The binder covers a largely nonpolar patch on its target, an RES domain-containing protein from Rhodanobacter. The patch consists of one face of a helix and the surrounding loops, with polar and charged groups scattered around it. Every structure and binding effect described here is a computational prediction, with no experimental measurement behind it.

Target sequence: MRLWRLSRHASLDGRGGLFAAGRWHSQGRPVLYTATSPSGALVEVLVHLDVEPQEIPDGYRLLGVDVPDDAMNDARGEPMVGRSPNLDGSRALGDAWLRGCDSLLCRVPSAIISHTDNVLINPAHPDMTKVVLSIDEPFTFDGRLLGVVE

Starting binder, a 92-residue minibinder: GEEEEEREEVVEEVRKLLRALSRLLRRYIKKIDRVKSKSEKLARLRRIAAFINAVLDLLEEEYGGISEPVARAIRNFRGYLEGIEREWRRRQ

The binder has three helices, and the first two make most of the contacts. Each candidate is built from the best design so far, called the parent, and compared with it.

## Candidate 1: Arg78 to Lys

Predicted affinity for the target decreases when binder Arg78 becomes Lys. This helix 3 arginine has no persistent contact with the target, and the mutation preserves its charge, yet the candidate cannot be placed on the target with confidence. The contacts offer no explanation. The parent stays.

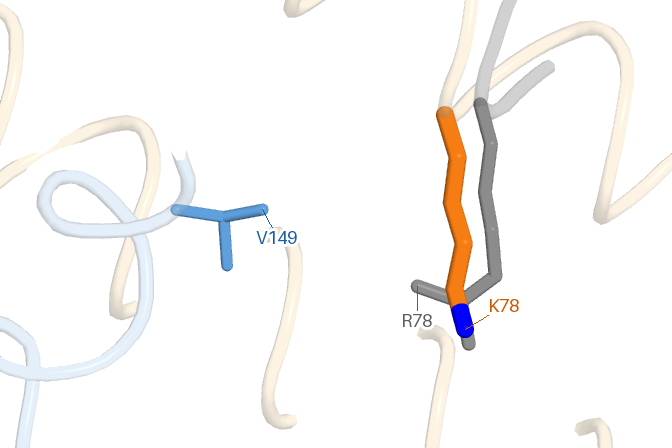
Binder Arg78 to Lys near target Val149, with the old side chain in gray, the new one in orange and the target in blue. The close-ups each come from a single predicted structure, whose polar contacts are dashed; the discussion ignores those that don't recur across predictions.

## Candidate 2: Leu17 to Val, Leu42 to Tyr, Glu62 to Ser

With these three mutations, the binder is predicted to bind far more weakly than the parent, and no reliable pose emerges. In the parent, Leu17 of helix 1 rests against target Ser39, Val43 and Ile113. On helix 2, Glu62 touches target Pro38 and hydrogen-bonds to Ser39, while binder Leu42 has no stable partner on the target. Shorter side chains at 17 and 62 may fail to reach Ser39, but no single mutation can be blamed. All three are dropped.

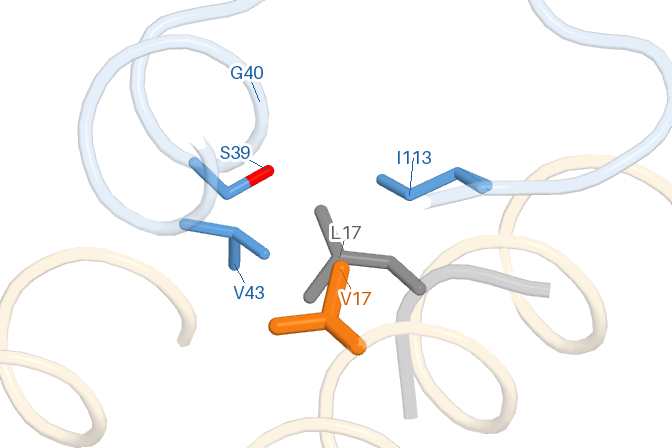
Binder Leu17 to Val, with target Ser39, Gly40, Val43 and Ile113.

## Candidate 3: Leu17 to Lys

Changing binder Leu17 to Lys moves predicted binding upward. The lysine gives up leucine's contact with target Val43 but still lies against Ile113, and it forms hydrogen bonds to Ser37 and Ser39. Lysine probably suits this boundary because its hydrocarbon stem can cover a nonpolar neighbor while its amino group reaches the serines. This candidate becomes the parent.

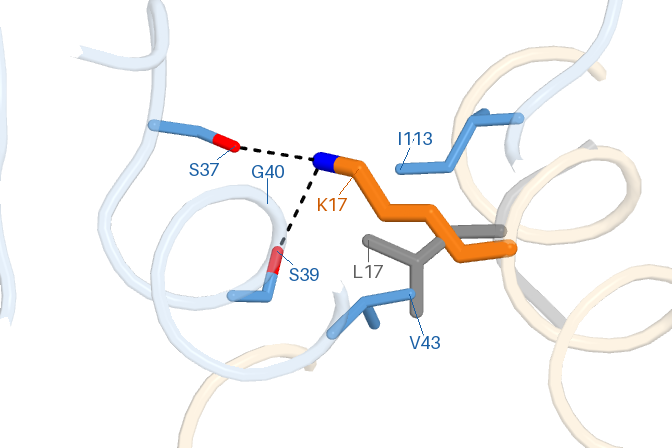
Binder Leu17 to Lys, with target Ser37, Ser39, Val43 and Ile113.

## Candidate 4: Asn53 to Asp

Modelled binding worsens sharply with binder Asn53 changed to Asp. The helix 2 asparagine lies against target Arg144, so a negative charge might seem attractive here. Instead, the candidate has no dependable pose, and the contacts do not reveal why. Asn53 stays.

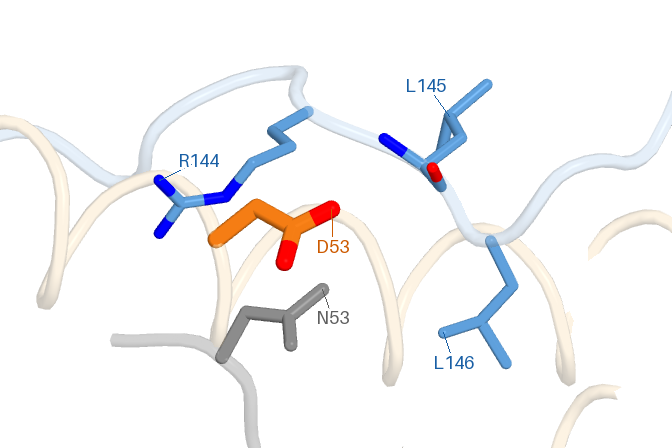
Binder Asn53 to Asp, overlaid on the parent's pose, with target Arg144, Leu145 and Leu146.

## Candidate 5: Lys16 to Asp, Tyr28 to Lys, Phe51 to Gln

With these three mutations, the modelled complex seems more tightly bound. On helix 1, Lys16 hydrogen-bonds to the backbone of target His115, whereas Asp16 hydrogen-bonds to the histidine itself and touches Ser114. Lys28 preserves the tyrosine's hydrogen bonds to the backbone of target Leu46 and Leu49, though not its contact with Val51. On helix 2, Gln51 keeps the phenylalanine's contacts with target Leu46 and Phe141 but lets go of Leu49 and Pro57.

The pose also shifts. Binder Ile48 meets target Val51, while binder Arg46, Arg47 and Ala49 lose contact with target Leu145, Glu55 and Leu146, respectively. The gain belongs to the combination, which shows that neither aromatic ring is essential. All three mutations enter the new parent.

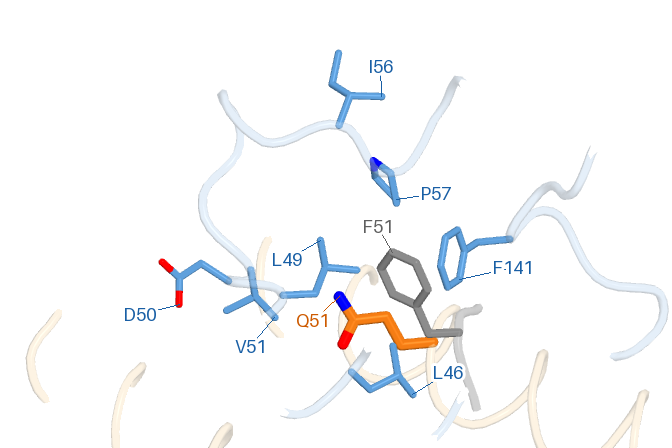
Binder Phe51 to Gln, with target Leu46, Leu49, Pro57 and Phe141.

## Candidate 6: Leu24 to His

Computed affinity falls relative to the parent when binder Leu24 becomes His. Both side chains sit on helix 1 against target Leu46 and Val47, but the pose moves. Binder Lys28 trades its backbone hydrogen bonds for a salt bridge to target Asp50, binder Arg44 leaves target Val51, and binder Leu21 meets target Val43. A polar ring is probably a poorer match than leucine for two aliphatic partners, and the new contacts apparently do not compensate. Leu24 is retained.

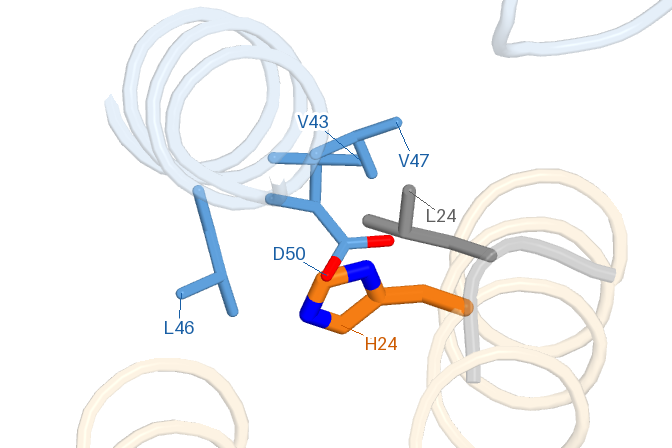
Binder Leu24 to His, with target Val43, Leu46, Val47 and Asp50.

## Candidate 7: Arg47 to Met, Ala54 to Gly, Leu59 to Phe

This triple mutant of helix 2 is expected to bind much more weakly than the parent. Arg47 hydrogen-bonds to the backbone of target Val51 and touches Val51 and Pro53. Met47 lacks that bond but spreads across Val51, Glu55, Ile56, Pro57 and Leu146. Ala54 rests on target Phe141, whereas Gly54 only grazes Leu42. Phe59 meets target Ser39, as the leucine does.

New contacts appear elsewhere, including a salt bridge from binder Arg46 to target Glu150, so added contacts do not guarantee a better prediction. Glycine removes a packing methyl group and tends to destabilize helices, making it a plausible but unproven culprit. The parent is unchanged.

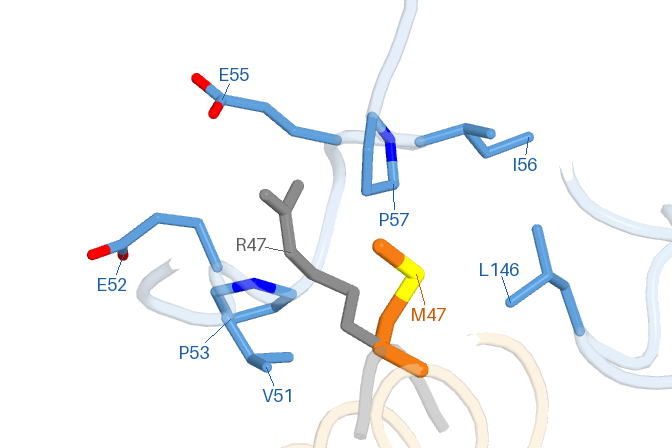
Binder Arg47 to Met, with target Val51, Pro53, Glu55, Ile56, Pro57 and Leu146.

## Candidate 8: Gln51 to Arg

Replacing binder Gln51 with Arg sends predicted binding steeply downward. The glutamine fits against target Leu46 and Phe141, while the arginine variant finds no convincing pose. Since this site accommodates both Phe and Gln, the likely problem is a long, charged side chain among nonpolar neighbors. Gln51 stays.

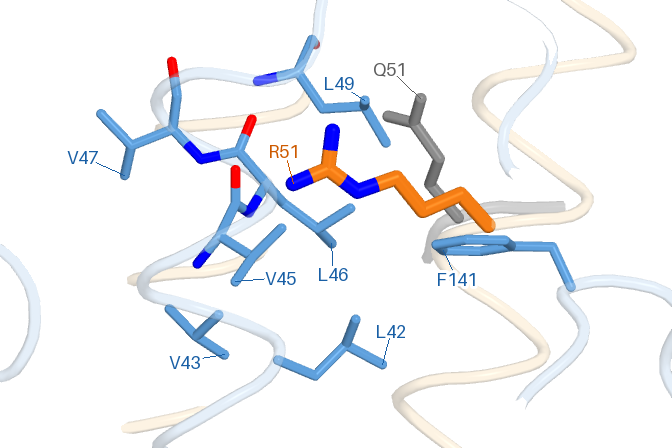
Binder Gln51 to Arg, overlaid on the parent's pose, with target Leu46, Leu49 and Phe141 among the neighbors.

## Candidate 9: Arg47 to Val

Predicted binding improves with binder Arg47 changed to Val. Valine keeps only the contact with target Val51, giving up Pro53 and the backbone hydrogen bond. Binder Asp57 also comes near target Asp142, normally an unfavorable pairing, so the contacts alone do not account for the gain. A compact nonpolar group may simply sit more comfortably against Val51. The earlier methionine cannot test this idea, because it came with two other mutations. Val47 joins the parent.

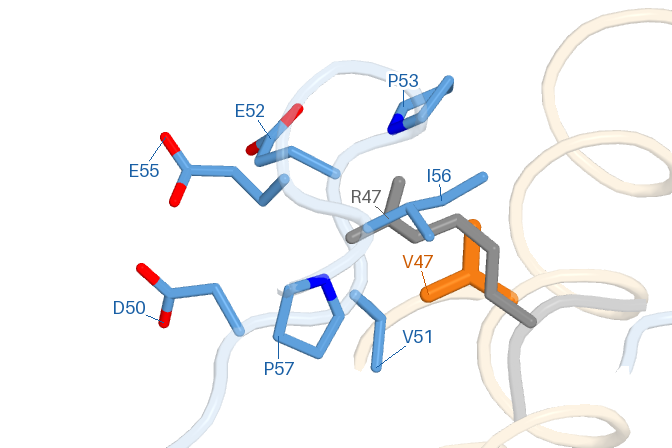
Binder Arg47 to Val, with target Val51, Pro53 and neighboring loop residues.

## Candidate 10: Gly1 to Ser

With binder Gly1 changed to Ser, the predicted complex seems about as tightly bound as before. Neither residue engages the target from this position at the tip of the chain, which fits the neutral result. The parent keeps Gly1.

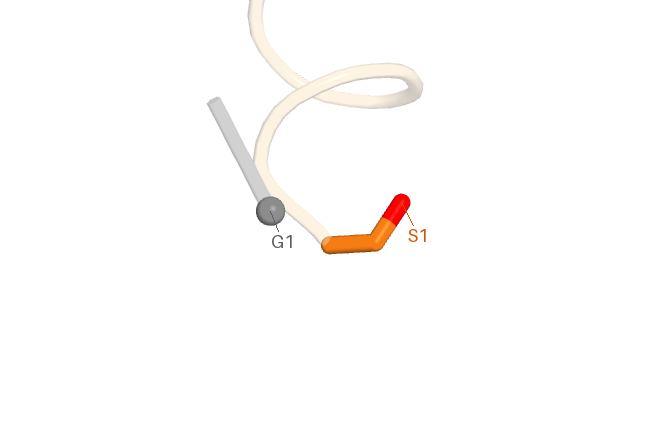
Binder Gly1 to Ser, with no target residue near enough to draw.

## Candidate 11: Leu58 to Tyr

Predicted affinity drops greatly when binder Leu58 becomes Tyr. The helix 2 leucine nestles among target Pro38, Ser39, Leu42 and Phe139, and with tyrosine the model no longer settles on a trustworthy pose. The larger, rigid ring and its hydroxyl probably do not fit this mostly nonpolar hollow. Leu58 is kept.

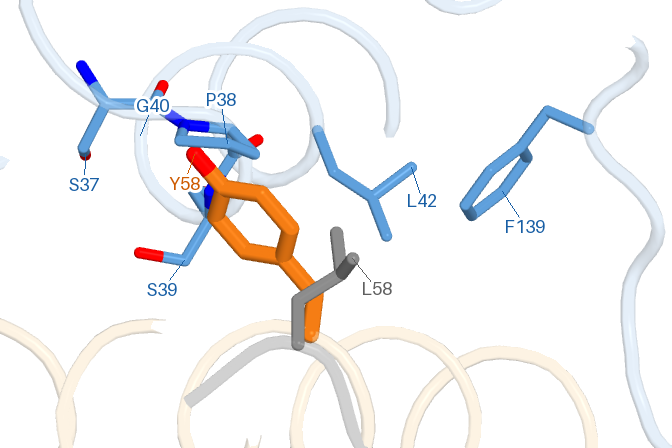
Binder Leu58 to Tyr, overlaid on the parent's pose, with target Pro38, Ser39, Leu42 and Phe139.

## Candidate 12: Lys17 to Arg, Ala50 to Gly, Val55 to Glu

This binder is computed to bind far more weakly than the parent, and its placement is uncertain. In the parent, Lys17 links target Ser37, Ser39 and Ile113. On helix 2, Ala50 only brushes target Phe141 and Asp142, while Val55 sits against target Leu42 and Val43. Burying a glutamate there could be costly, but the bulkier arginine or the helix-loosening glycine could also contribute. None is carried forward.

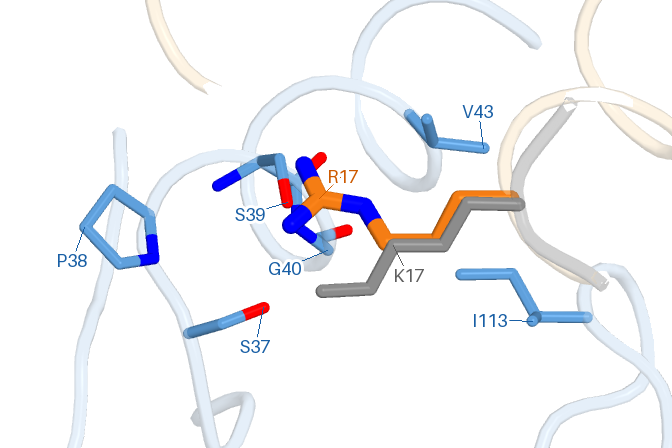
Binder Lys17 to Arg, overlaid on the parent's pose, with target Ser37, Ser39 and Ile113 among the neighbors.

## Candidate 13: Asn53 to Arg

Changing binder Asn53 to Arg leaves predicted binding about level. In this parent the asparagine makes only glancing contact with target Leu145. The arginine lies near the like-charged target Arg144, and binder Ala54 loses contact with target Phe139. Arg is tolerated where Asp, in an earlier parent, was not, so simple charge pairing does not explain this position. Asn53 remains.

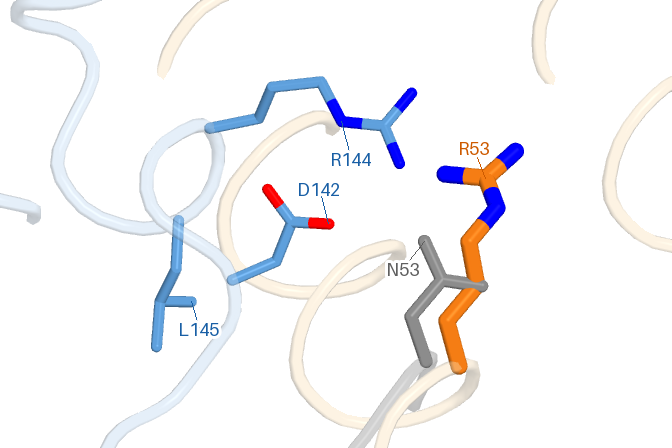
Binder Asn53 to Arg, with target Asp142, Arg144 and Leu145.

## Candidate 14: Ala20 to Ile

Computed binding worsens greatly with binder Ala20 changed to Ile. The helix 1 alanine touches target Ile112 and Ile113, but the isoleucine reaches only Ile113. Binder Asp16 loses target Ser114 and His115, and Lys17 loses Ile113, although binder Val47 gains target Pro53. The branched side chain probably props the helix away from this loop. Ala20 stays.

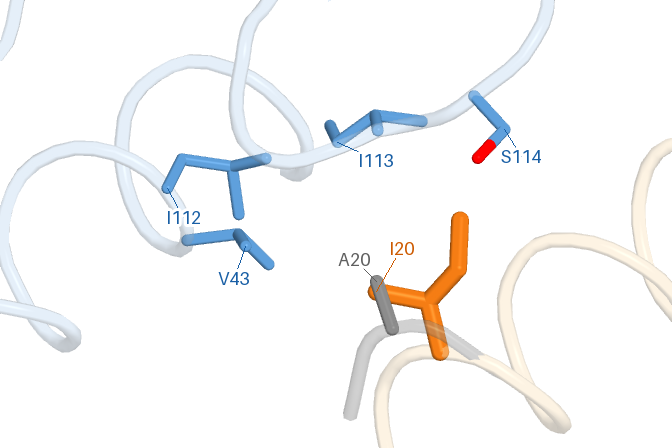
Binder Ala20 to Ile, with target Val43, Ile112, Ile113 and Ser114.

## Candidate 15: Ala20 to Trp

With binder Ala20 changed to Trp, the modelled complex seems far more loosely bound. Tryptophan keeps both target isoleucines and adds Val43. However, binder Asp16 loses target Ser114, and binder Arg23 loses its hydrogen bond to the backbone of target Ile112. As with isoleucine, extra bulk appears to disturb the neighbors' contacts. The mutation is dropped.

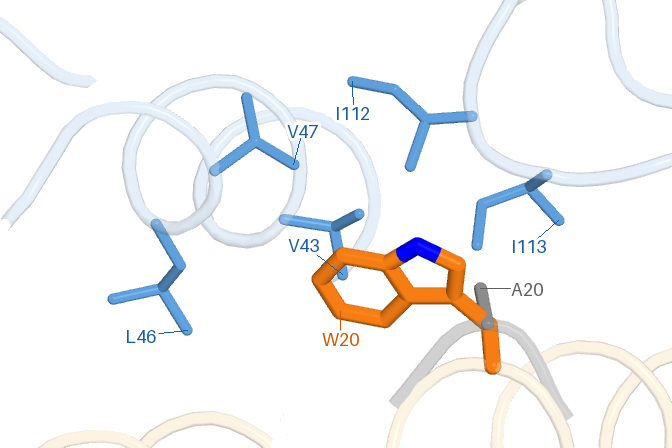
Binder Ala20 to Trp, with target Val43, Ile112 and Ile113 among the neighbors.

## What the predictions favor

The best design is candidate 9, which carries Lys16 to Asp, Leu17 to Lys, Tyr28 to Lys, Arg47 to Val and Phe51 to Gln. It is predicted to bind far better than the starting binder, and its interface is modelled with confidence.

Final sequence: GEEEEEREEVVEEVRDKLRALSRLLRRKIKKIDRVKSKSEKLARLRVIAAQINAVLDLLEEEYGGISEPVARAIRNFRGYLEGIEREWRRRQ

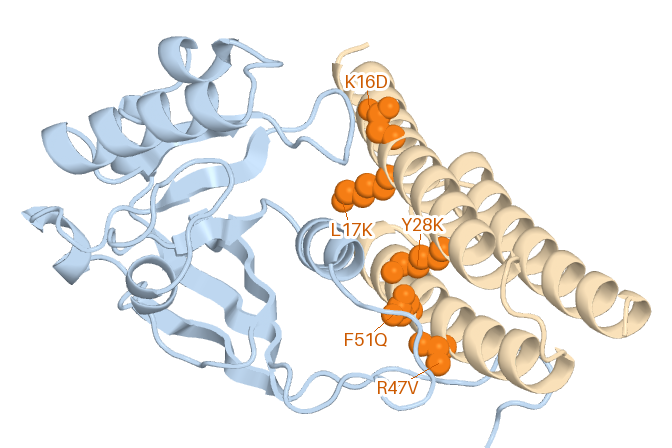
The final complex, with the target in pale blue, the binder in pale orange and the side chains that differ from the start as orange spheres.

The predictions favor a close-fitting nonpolar center. Binder position 20 needs a small side chain against target Ile112 and Ile113, position 24 prefers leucine against Leu46 and Val47, and position 58 prefers leucine among Pro38, Leu42 and Phe139. Binder Val47 suits target Val51, and uncharged Gln51 fits beside target Leu46 and Phe141. Binder Ala54 and Val55 complete this surface, though neither is mutated alone.

Around that center, the favored design uses hydrogen bonds. Binder Lys17 reaches target Ser37 and Ser39, Glu62 also reaches Ser39, Asp16 meets His115, and Arg23 and Lys28 engage the target's backbone. Of these, only Lys17 has its benefit shown in isolation.

The predictions argue against bulk at binder positions 20 and 58, histidine at 24 and arginine at 51, and, for less clear reasons, aspartate at 53 and lysine at 78. They also caution against gaining a contact at one position at the expense of its neighbors.